# Shaping an antibody interface on a bacterial GIY-YIG protein

The target is a bacterial GIY-YIG domain-containing protein, and the sequence here may cover just one domain of it. The site spans exposed strands, neighboring helices and loops near both ends of the chain.

Target sequence: MKIMHYVYVLKSLKDKELYVGRTENLKNRIVEHNKGKVPSTRDRRPLKFVYCEASNNVKDAAHREKYLKTAWGKRYLKNRLKNDA

The binder is an antibody Fv with a heavy chain (HC) and a light chain (LC), each numbered sequentially rather than by an antibody scheme. Residues without an HC or LC label belong to the target.

Starting design: VH: QVQLVQSGAEVKKPGSSVKVSCKASGGSSENPIFSWVRQAPGQGLEWMGWIFMILDEKNYAQKFQGRVIITADESSNTAYMELNSLKSEDTAVYYCAKLRPYRSGGFWSLGYFYIDIWGQGTMVTVSS VL: DIVLTQTPLSLPVSLGDQASISCRSSQSLLDPDGDNLLHWYLQKPGQSPKLLIYKASNRASGVPDRFSGSGSGTDFTLKISRVEAEDLGVYFCSQTINYGPATFGAGTKLELK

Computed backbone of the complex, before any changes:
Amino acid sequence: MKIMHYVYVLKSLKDKELYVGRTENLKNRIVEHNKGKVPSTRDRRPLKFVYCEASNNVKDAAHREKYLKTAWGKRYLKNRLKNDA
Amino acid sequence: QVQLVQSGAEVKKPGSSVKVSCKASGGSSENPIFSWVRQAPGQGLEWMGWIFMILDEKNYAQKFQGRVIITADESSNTAYMELNSLKSEDTAVYYCAKLRPYRSGGFWSLGYFYIDIWGQGTMVTVSS
Amino acid sequence: DIVLTQTPLSLPVSLGDQASISCRSSQSLLDPDGDNLLHWYLQKPGQSPKLLIYKASNRASGVPDRFSGSGSGTDFTLKISRVEAEDLGVYFCSQTINYGPATFGAGTKLELK
């Protein structure tokens, strides 16, 4: 069985900005964010899942996460999520 | 190739509810999205909603909000659609479908999907 | 609220004819990656719809090369270079550009003259 690597996007309901992360366990990671166990989002709770991409290649997932954190990646996400967010 | 097998035809009275099942077999578990589409006799296709099984996240068409409940059982790879307060205009064939959330380059993405595989359909007839 | 308008709604043909079906979208279907999220389905009588073309121009597995899709943005075309009896039925375009609801065109019935 192959391990999936998720590049996920959360929206802070407090500040309305996006957070991009990567995980192998999407459900558990979202719970950790909202329980305050992730320092970078602790003060931005609650966080809502809005988007993900997945690959079974960890290097491709890491590269995609890095891109989506850039200004160009944020623009890509805003365009893709315009009618959902 | 994934195959979708739906529960059998049903005849219902107005005001009742129906729950249609859809079991996926023979495919990859990497496709975690089920969608429901209906088609009234002689009419076009109407999207009802979808479920992302991993997070139990659901999206319903506004027309069905409040009357439809889409659920899934990940362990049996089975999706369910329940439609409440049935009316005669709900007479239709109800299809389950697998969305392919596919992105080229080895990724799949919730921003990239289309209906790839359809179940055989379940006729639901609502009459007095 | 994306509306797909198919023309014609009925297309009478003889076997061997070329057929052309149009789908026009009320909004652009070009996504941020440059893909057009417009798909074509065939529904034969008494059957479920079957995917023919995805992302405007890509043939699904097992679809003969006499089927081709083209277009971008708001205007899309499905062509059949030589209609065969197995091609008769109703053709639907569908869009999935938004993360939310998909929509479908009203359908084009390809039928014998």

All structures and binding outcomes here are computed, not measured. Each candidate is compared with the parent sequence, the best design up to that point.

## CDR-H2 and the light-chain loops

Q: What happens with arginine in place of HC Leu55, tyrosine in place of LC Asp33 and leucine in place of LC Tyr99?

A: The candidate is a far poorer predicted binder, and the model cannot place it reliably. In the parent, HC Leu55 nestles among Leu26, Lys27, Ile30 and Phe49, LC Asp33 forms a salt bridge with Arg80, and LC Tyr99 hydrogen-bonds to the Val50 backbone. Charging a greasy contact or removing either polar link could be responsible.

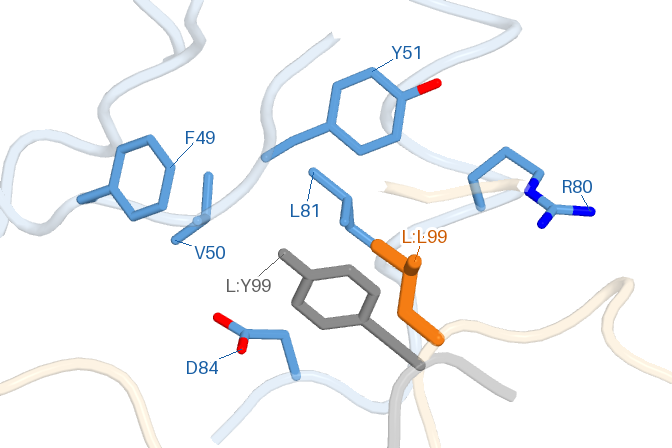
Leucine in place of LC Tyr99 near Val50 and Asp84, with the old side chain gray, the new one orange and target residues blue. Here and below, any dashes link polar atoms that lie close in one sampled model; the text counts only contacts that most of the models share.

Q: How about asparagine in place of HC Gly106 and proline in place of LC Tyr99?

A: This is about as good a predicted binder as the parent, which stays. HC Asn106, like the glycine, only grazes the target. LC Pro99 gives up the Val50 hydrogen bond and brushes Arg80 and Leu81, suggesting that the tyrosine is dispensable.

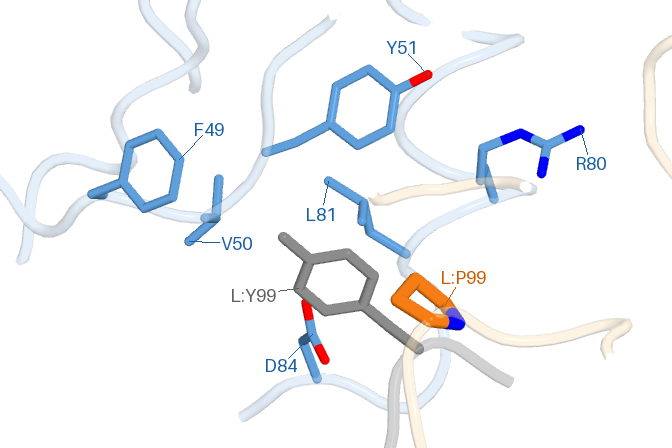
Proline in place of LC Tyr99, with Val50, Arg80, Leu81 and Asp84.

Q: What comes of aspartate in place of HC Leu55, valine in place of HC Phe107 and threonine in place of LC Pro32?

A: A far poorer predicted binder results, with no dependable pose. Aspartate brings charge to the hydrophobic patch around Leu26. Valine is probably too short for the surface HC Phe107 covers, from Glu53 to Arg64, and threonine lacks the ring that LC Pro32 rests against Tyr76. Their effects cannot be separated.

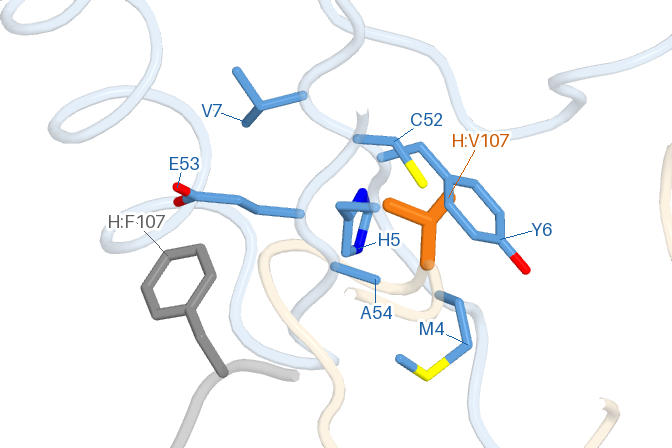
Valine in place of HC Phe107, overlaid on the parent's pose, with Cys52, Glu53 and Ala54.

Q: And histidine in place of HC Phe52, with leucine in place of LC Tyr99?

A: The pair makes a far poorer predicted binder with an uncertain placement. HC Phe52 normally lies against Leu26, Phe49 and Cys52, a nonpolar setting that may not suit histidine. However, both candidates carrying LC Leu99 fare badly, so it remains a suspect too.

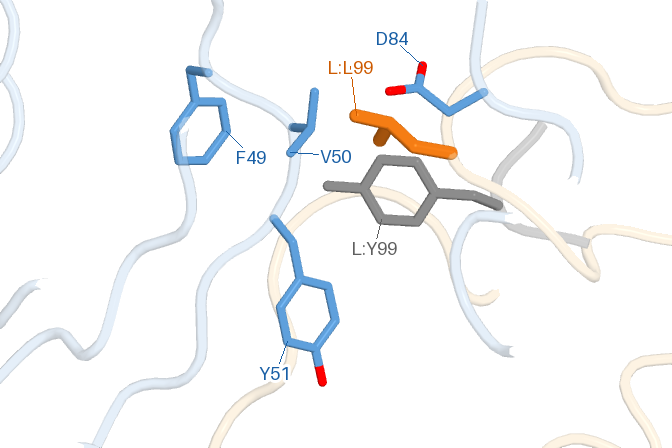
Leucine in place of LC Tyr99, with Phe49, Val50, Tyr51 and Asp84.

## Around Arg80 and Leu26

Q: What follows from glutamine in place of HC Tyr112, proline in place of LC Tyr99 and arginine in place of LC Pro101?

A: This candidate is a better predicted binder and becomes the parent sequence. LC Pro99 now sits against Arg80 and Leu81, while HC Gln112 touches Arg80 more lightly than tyrosine does. LC Arg101 makes no lasting contact. Elsewhere, HC Leu110 gains Tyr51, and HC Arg103 no longer crowds the like-charged Arg64. The benefit may come from this general resettling.

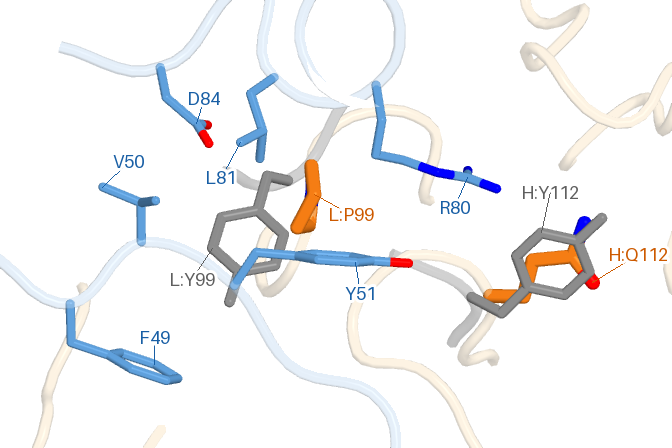
Proline in place of LC Tyr99 and glutamine in place of HC Tyr112, with Tyr51, Arg80 and Leu81.

Q: What about tryptophan in place of HC Leu55 and tyrosine in place of HC Gln112?

A: Together they give a far poorer predicted binder. The tryptophan reaches Val31 but loses Leu26, and HC Leu110 slips off Cys52. The restored tyrosine hydrogen-bonds to Tyr76, yet this does not compensate. The patch may need a good fit more than extra hydrophobic bulk.

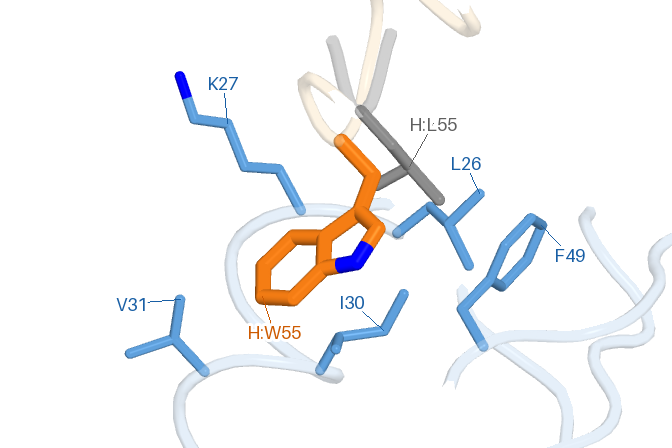
Tryptophan in place of HC Leu55, with Leu26, Lys27, Ile30, Val31 and Phe49.

Q: How does tyrosine in place of both HC Ile54 and HC Gln112 fare?

A: It is a far poorer predicted binder. HC Ile54 fits against Tyr6 and Leu26, whereas tyrosine there merely skims Lys27. HC Tyr112 again bonds to Tyr76, and HC Leu110 again loses Cys52. Because this candidate and the previous one share HC Tyr112, neither loss can be pinned on CDR-H2 alone.

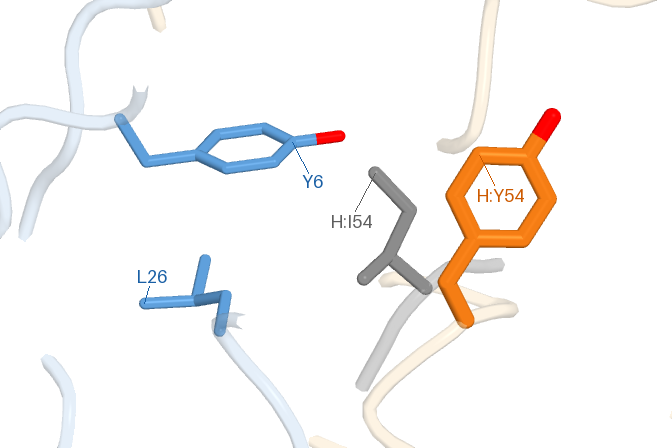
Tyrosine in place of HC Ile54, with Tyr6 and Leu26.

Q: What do arginine in place of HC Glu30 and asparagine in place of LC Pro32 do?

A: They yield a poorer predicted binder. The arginine picks up Met4, but the asparagine, while keeping Tyr76 and Asn79, loses Arg80. Next door, LC Asp33 loses its bonds to Tyr76 and Arg80. Proline's rigidity plausibly helps aim that aspartate.

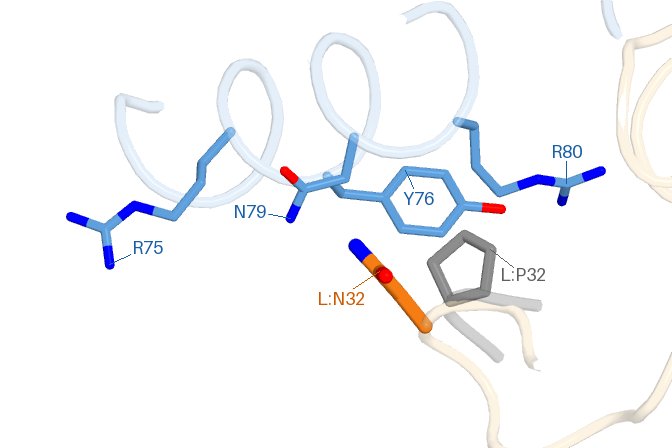
Asparagine in place of LC Pro32, with Tyr76, Asn79 and Arg80.

## CDR-H3 along the strand, and its neighbors

Q: Does anything shift with arginine in place of HC Glu57 and methionine in place of HC Phe107?

A: The candidate is an essentially equal predicted binder, and the parent stays. HC position 57 barely reaches Phe49 with either charge. Methionine keeps Ser55 but lets go of Glu53 and Ala54, so an aromatic ring appears optional at HC position 107.

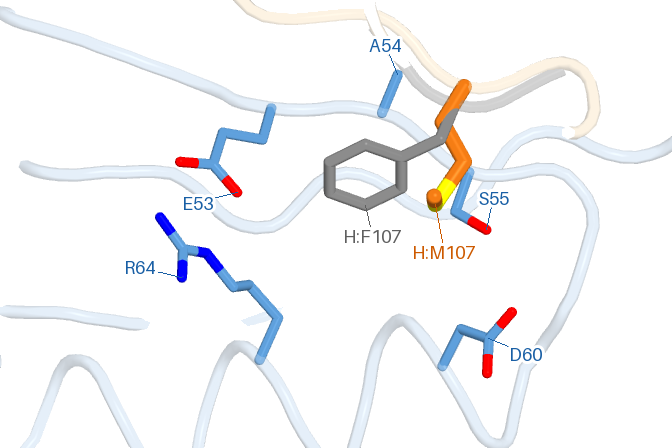
Methionine in place of HC Phe107, with Glu53, Ala54 and Ser55.

Q: What is the effect of glutamine in place of HC Glu30, leucine in place of HC Ile54 and phenylalanine in place of HC Leu110?

A: The outcome is a poorer predicted binder. HC position 30 has no stable contact either way. HC Leu54 keeps Leu26 but loses Tyr6, and HC Phe110 holds on to Cys52 but loses Phe49 and Tyr51. Both changes stay hydrophobic, which suggests that shape matters here.

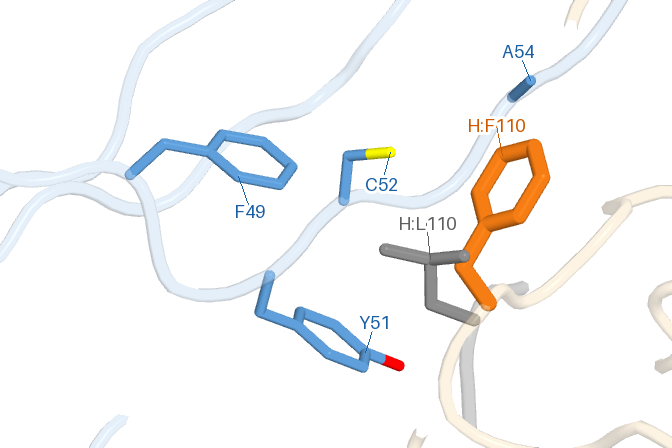
Phenylalanine in place of HC Leu110, with Phe49, Tyr51, Cys52 and Ala54.

Q: How about serine in place of HC Gly105 and phenylalanine in place of both LC Asp31 and LC Leu37?

A: This one is a far poorer predicted binder. Both rings contact Arg80, but the LC Asp31 salt bridge disappears, as does the hydrogen bond from LC Asp33 to Tyr76. HC Ser105 also lacks the glycine's backbone bond to Asn56. Aromatic packing seems a poor trade for these polar links.

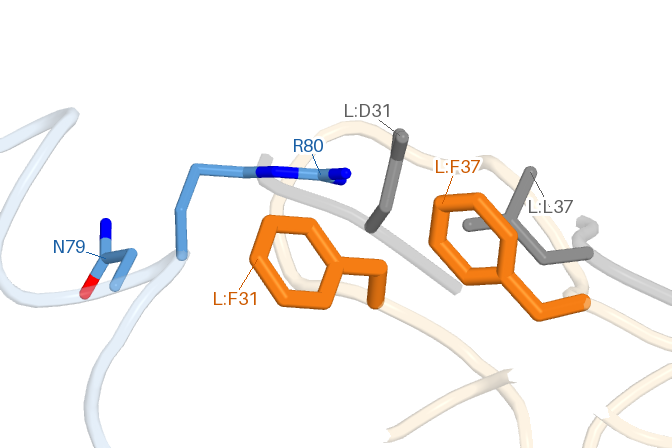
Phenylalanine in place of LC Asp31 and LC Leu37, with Asn79 and Arg80.

Q: What happens with tyrosine in place of HC Phe107 and phenylalanine in place of HC Gly111?

A: The result is a better predicted binder and the new parent sequence. HC Tyr107 keeps Glu53 and adds a hydrogen bond to Arg64. HC Phe111 trades the glycine's backbone bond to Arg80 for packing across Phe49, Tyr51 and Cys52. Its neighbors adjust: HC Leu110 leaves Phe49, and HC Trp108 moves from Cys52 toward Met4, Ser55 and Asn56. Either change, or both, could supply the gain.

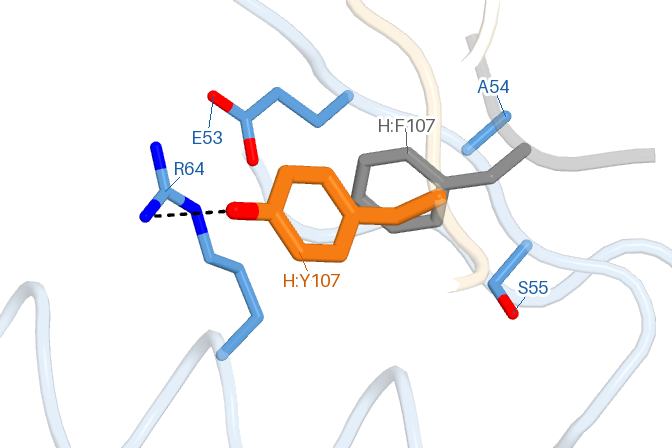
Tyrosine in place of HC Phe107, with Glu53, Ala54, Ser55 and Arg64.

## The CDR-H3 tip and the light-chain rim

Q: What comes of threonine in place of HC Ile54, glutamate in place of HC Trp108 and lysine in place of LC Pro32?

A: The candidate is a far poorer predicted binder, lacking a credible pose. HC Trp108 covers Met4 and Ala54 through Asn56, a surface glutamate probably cannot match. Threonine offers Tyr6 and Leu26 less hydrocarbon, and lysine would put positive charge near Arg80. All three may contribute.

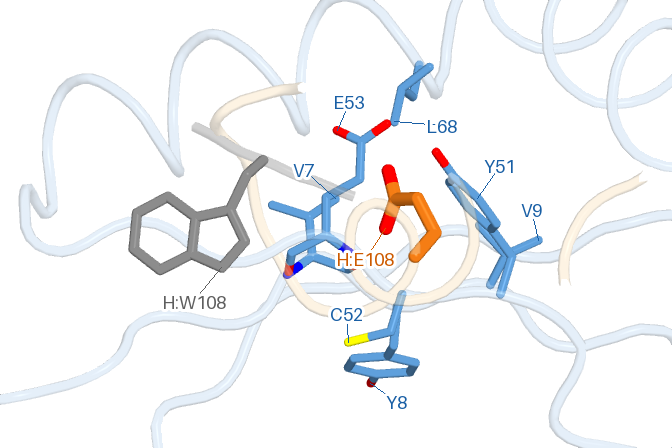
Glutamate in place of HC Trp108, overlaid on the parent's pose, with Tyr51, Cys52 and Glu53.

Q: And asparagine in place of HC Gly106, with serine in place of LC Gly100?

A: These make a far poorer predicted binder. HC Asn106 keeps the backbone bond to Ser55 and adds Asp60, and LC Ser100 gains a hydrogen bond to Asp84. Yet HC Ile54 loses Tyr6 and Leu26, so new rim contacts may pull the antibody off its hydrophobic footing. HC Asn106 appears in an earlier neutral candidate, so its effect may depend on context.

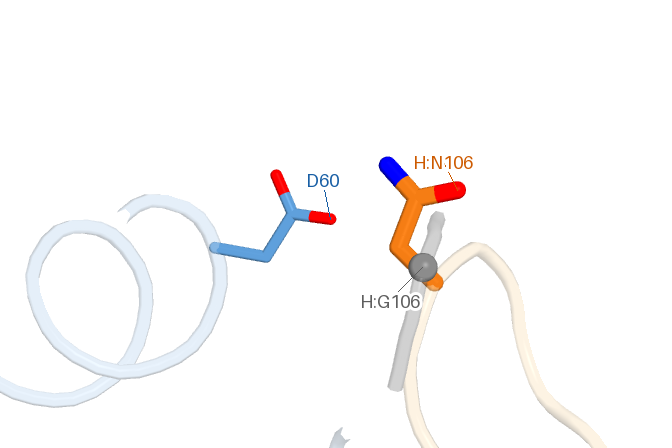
Asparagine in place of HC Gly106, with Asp60.

Q: What about asparagine in place of HC Ser109, valine in place of LC Pro32 and serine in place of LC Asn98?

A: This combination is a far poorer predicted binder. HC Asn109 still bonds to Tyr51, and LC Val32 keeps the proline's partners. LC Ser98 bonds to the backbone of Asn83 but no longer packs against that residue. Such small differences do not explain so large a drop.

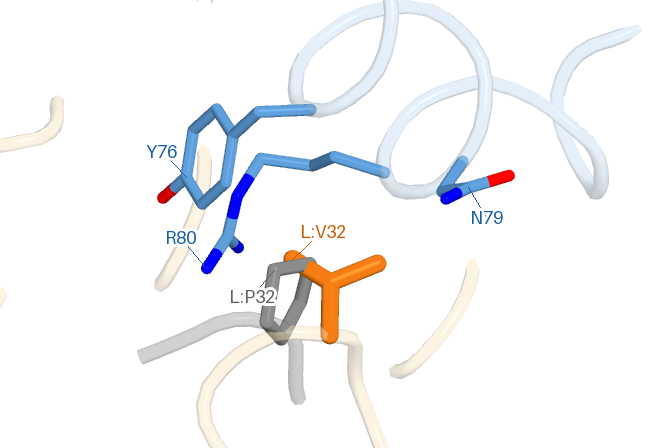
Valine in place of LC Pro32, with Tyr76, Asn79 and Arg80.

## What this target wants

The best design overall carries HC Tyr107, HC Phe111, HC Gln112, LC Pro99 and LC Arg101. It is a far better predicted binder than the start, though its modelled interface is only moderately confident.

Final design: VH: QVQLVQSGAEVKKPGSSVKVSCKASGGSSENPIFSWVRQAPGQGLEWMGWIFMILDEKNYAQKFQGRVIITADESSNTAYMELNSLKSEDTAVYYCAKLRPYRSGGYWSLFQFYIDIWGQGTMVTVSS VL: DIVLTQTPLSLPVSLGDQASISCRSSQSLLDPDGDNLLHWYLQKPGQSPKLLIYKASNRASGVPDRFSGSGSGTDFTLKISRVEAEDLGVYFCSQTINPGRATFGAGTKLELK

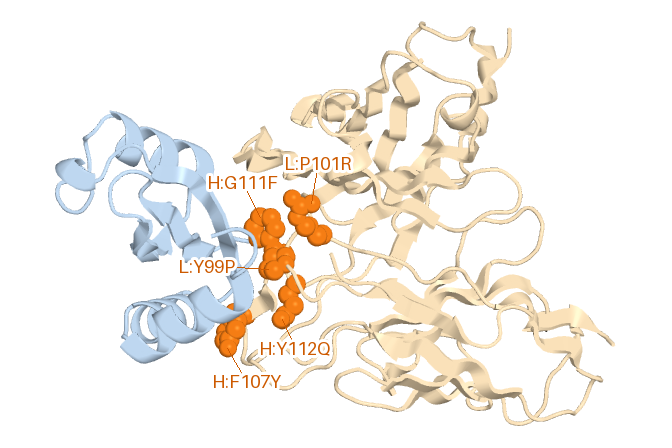
The whole final complex, with the target pale blue, the binder pale orange and side chains that differ from the start as orange spheres.

The predictions favor a CDR-H3 that runs along the target strand, with backbone bonds from HC Trp108 to Ala54 and HC Leu110 to Cys52. They favor large nonpolar side chains at HC 108, 110 and 111, and a tyrosine at HC 107 that reaches Arg64. The patch around Leu26 and Phe49 suits the closely fitting HC Phe52, Ile54 and Leu55.

Arg80 is best met by LC Asp31 and Asp33 flanking a rigid LC Pro32, supported by HC Gln112 and LC Pro99.

Since the changes come in groups, the cautions are inferences. The predictions discourage charge or extra bulk in the CDR-H2 patch, replacing HC Trp108 or LC Pro32, removing the CDR-L1 aspartates, and adding rim hydrogen bonds at the expense of central packing.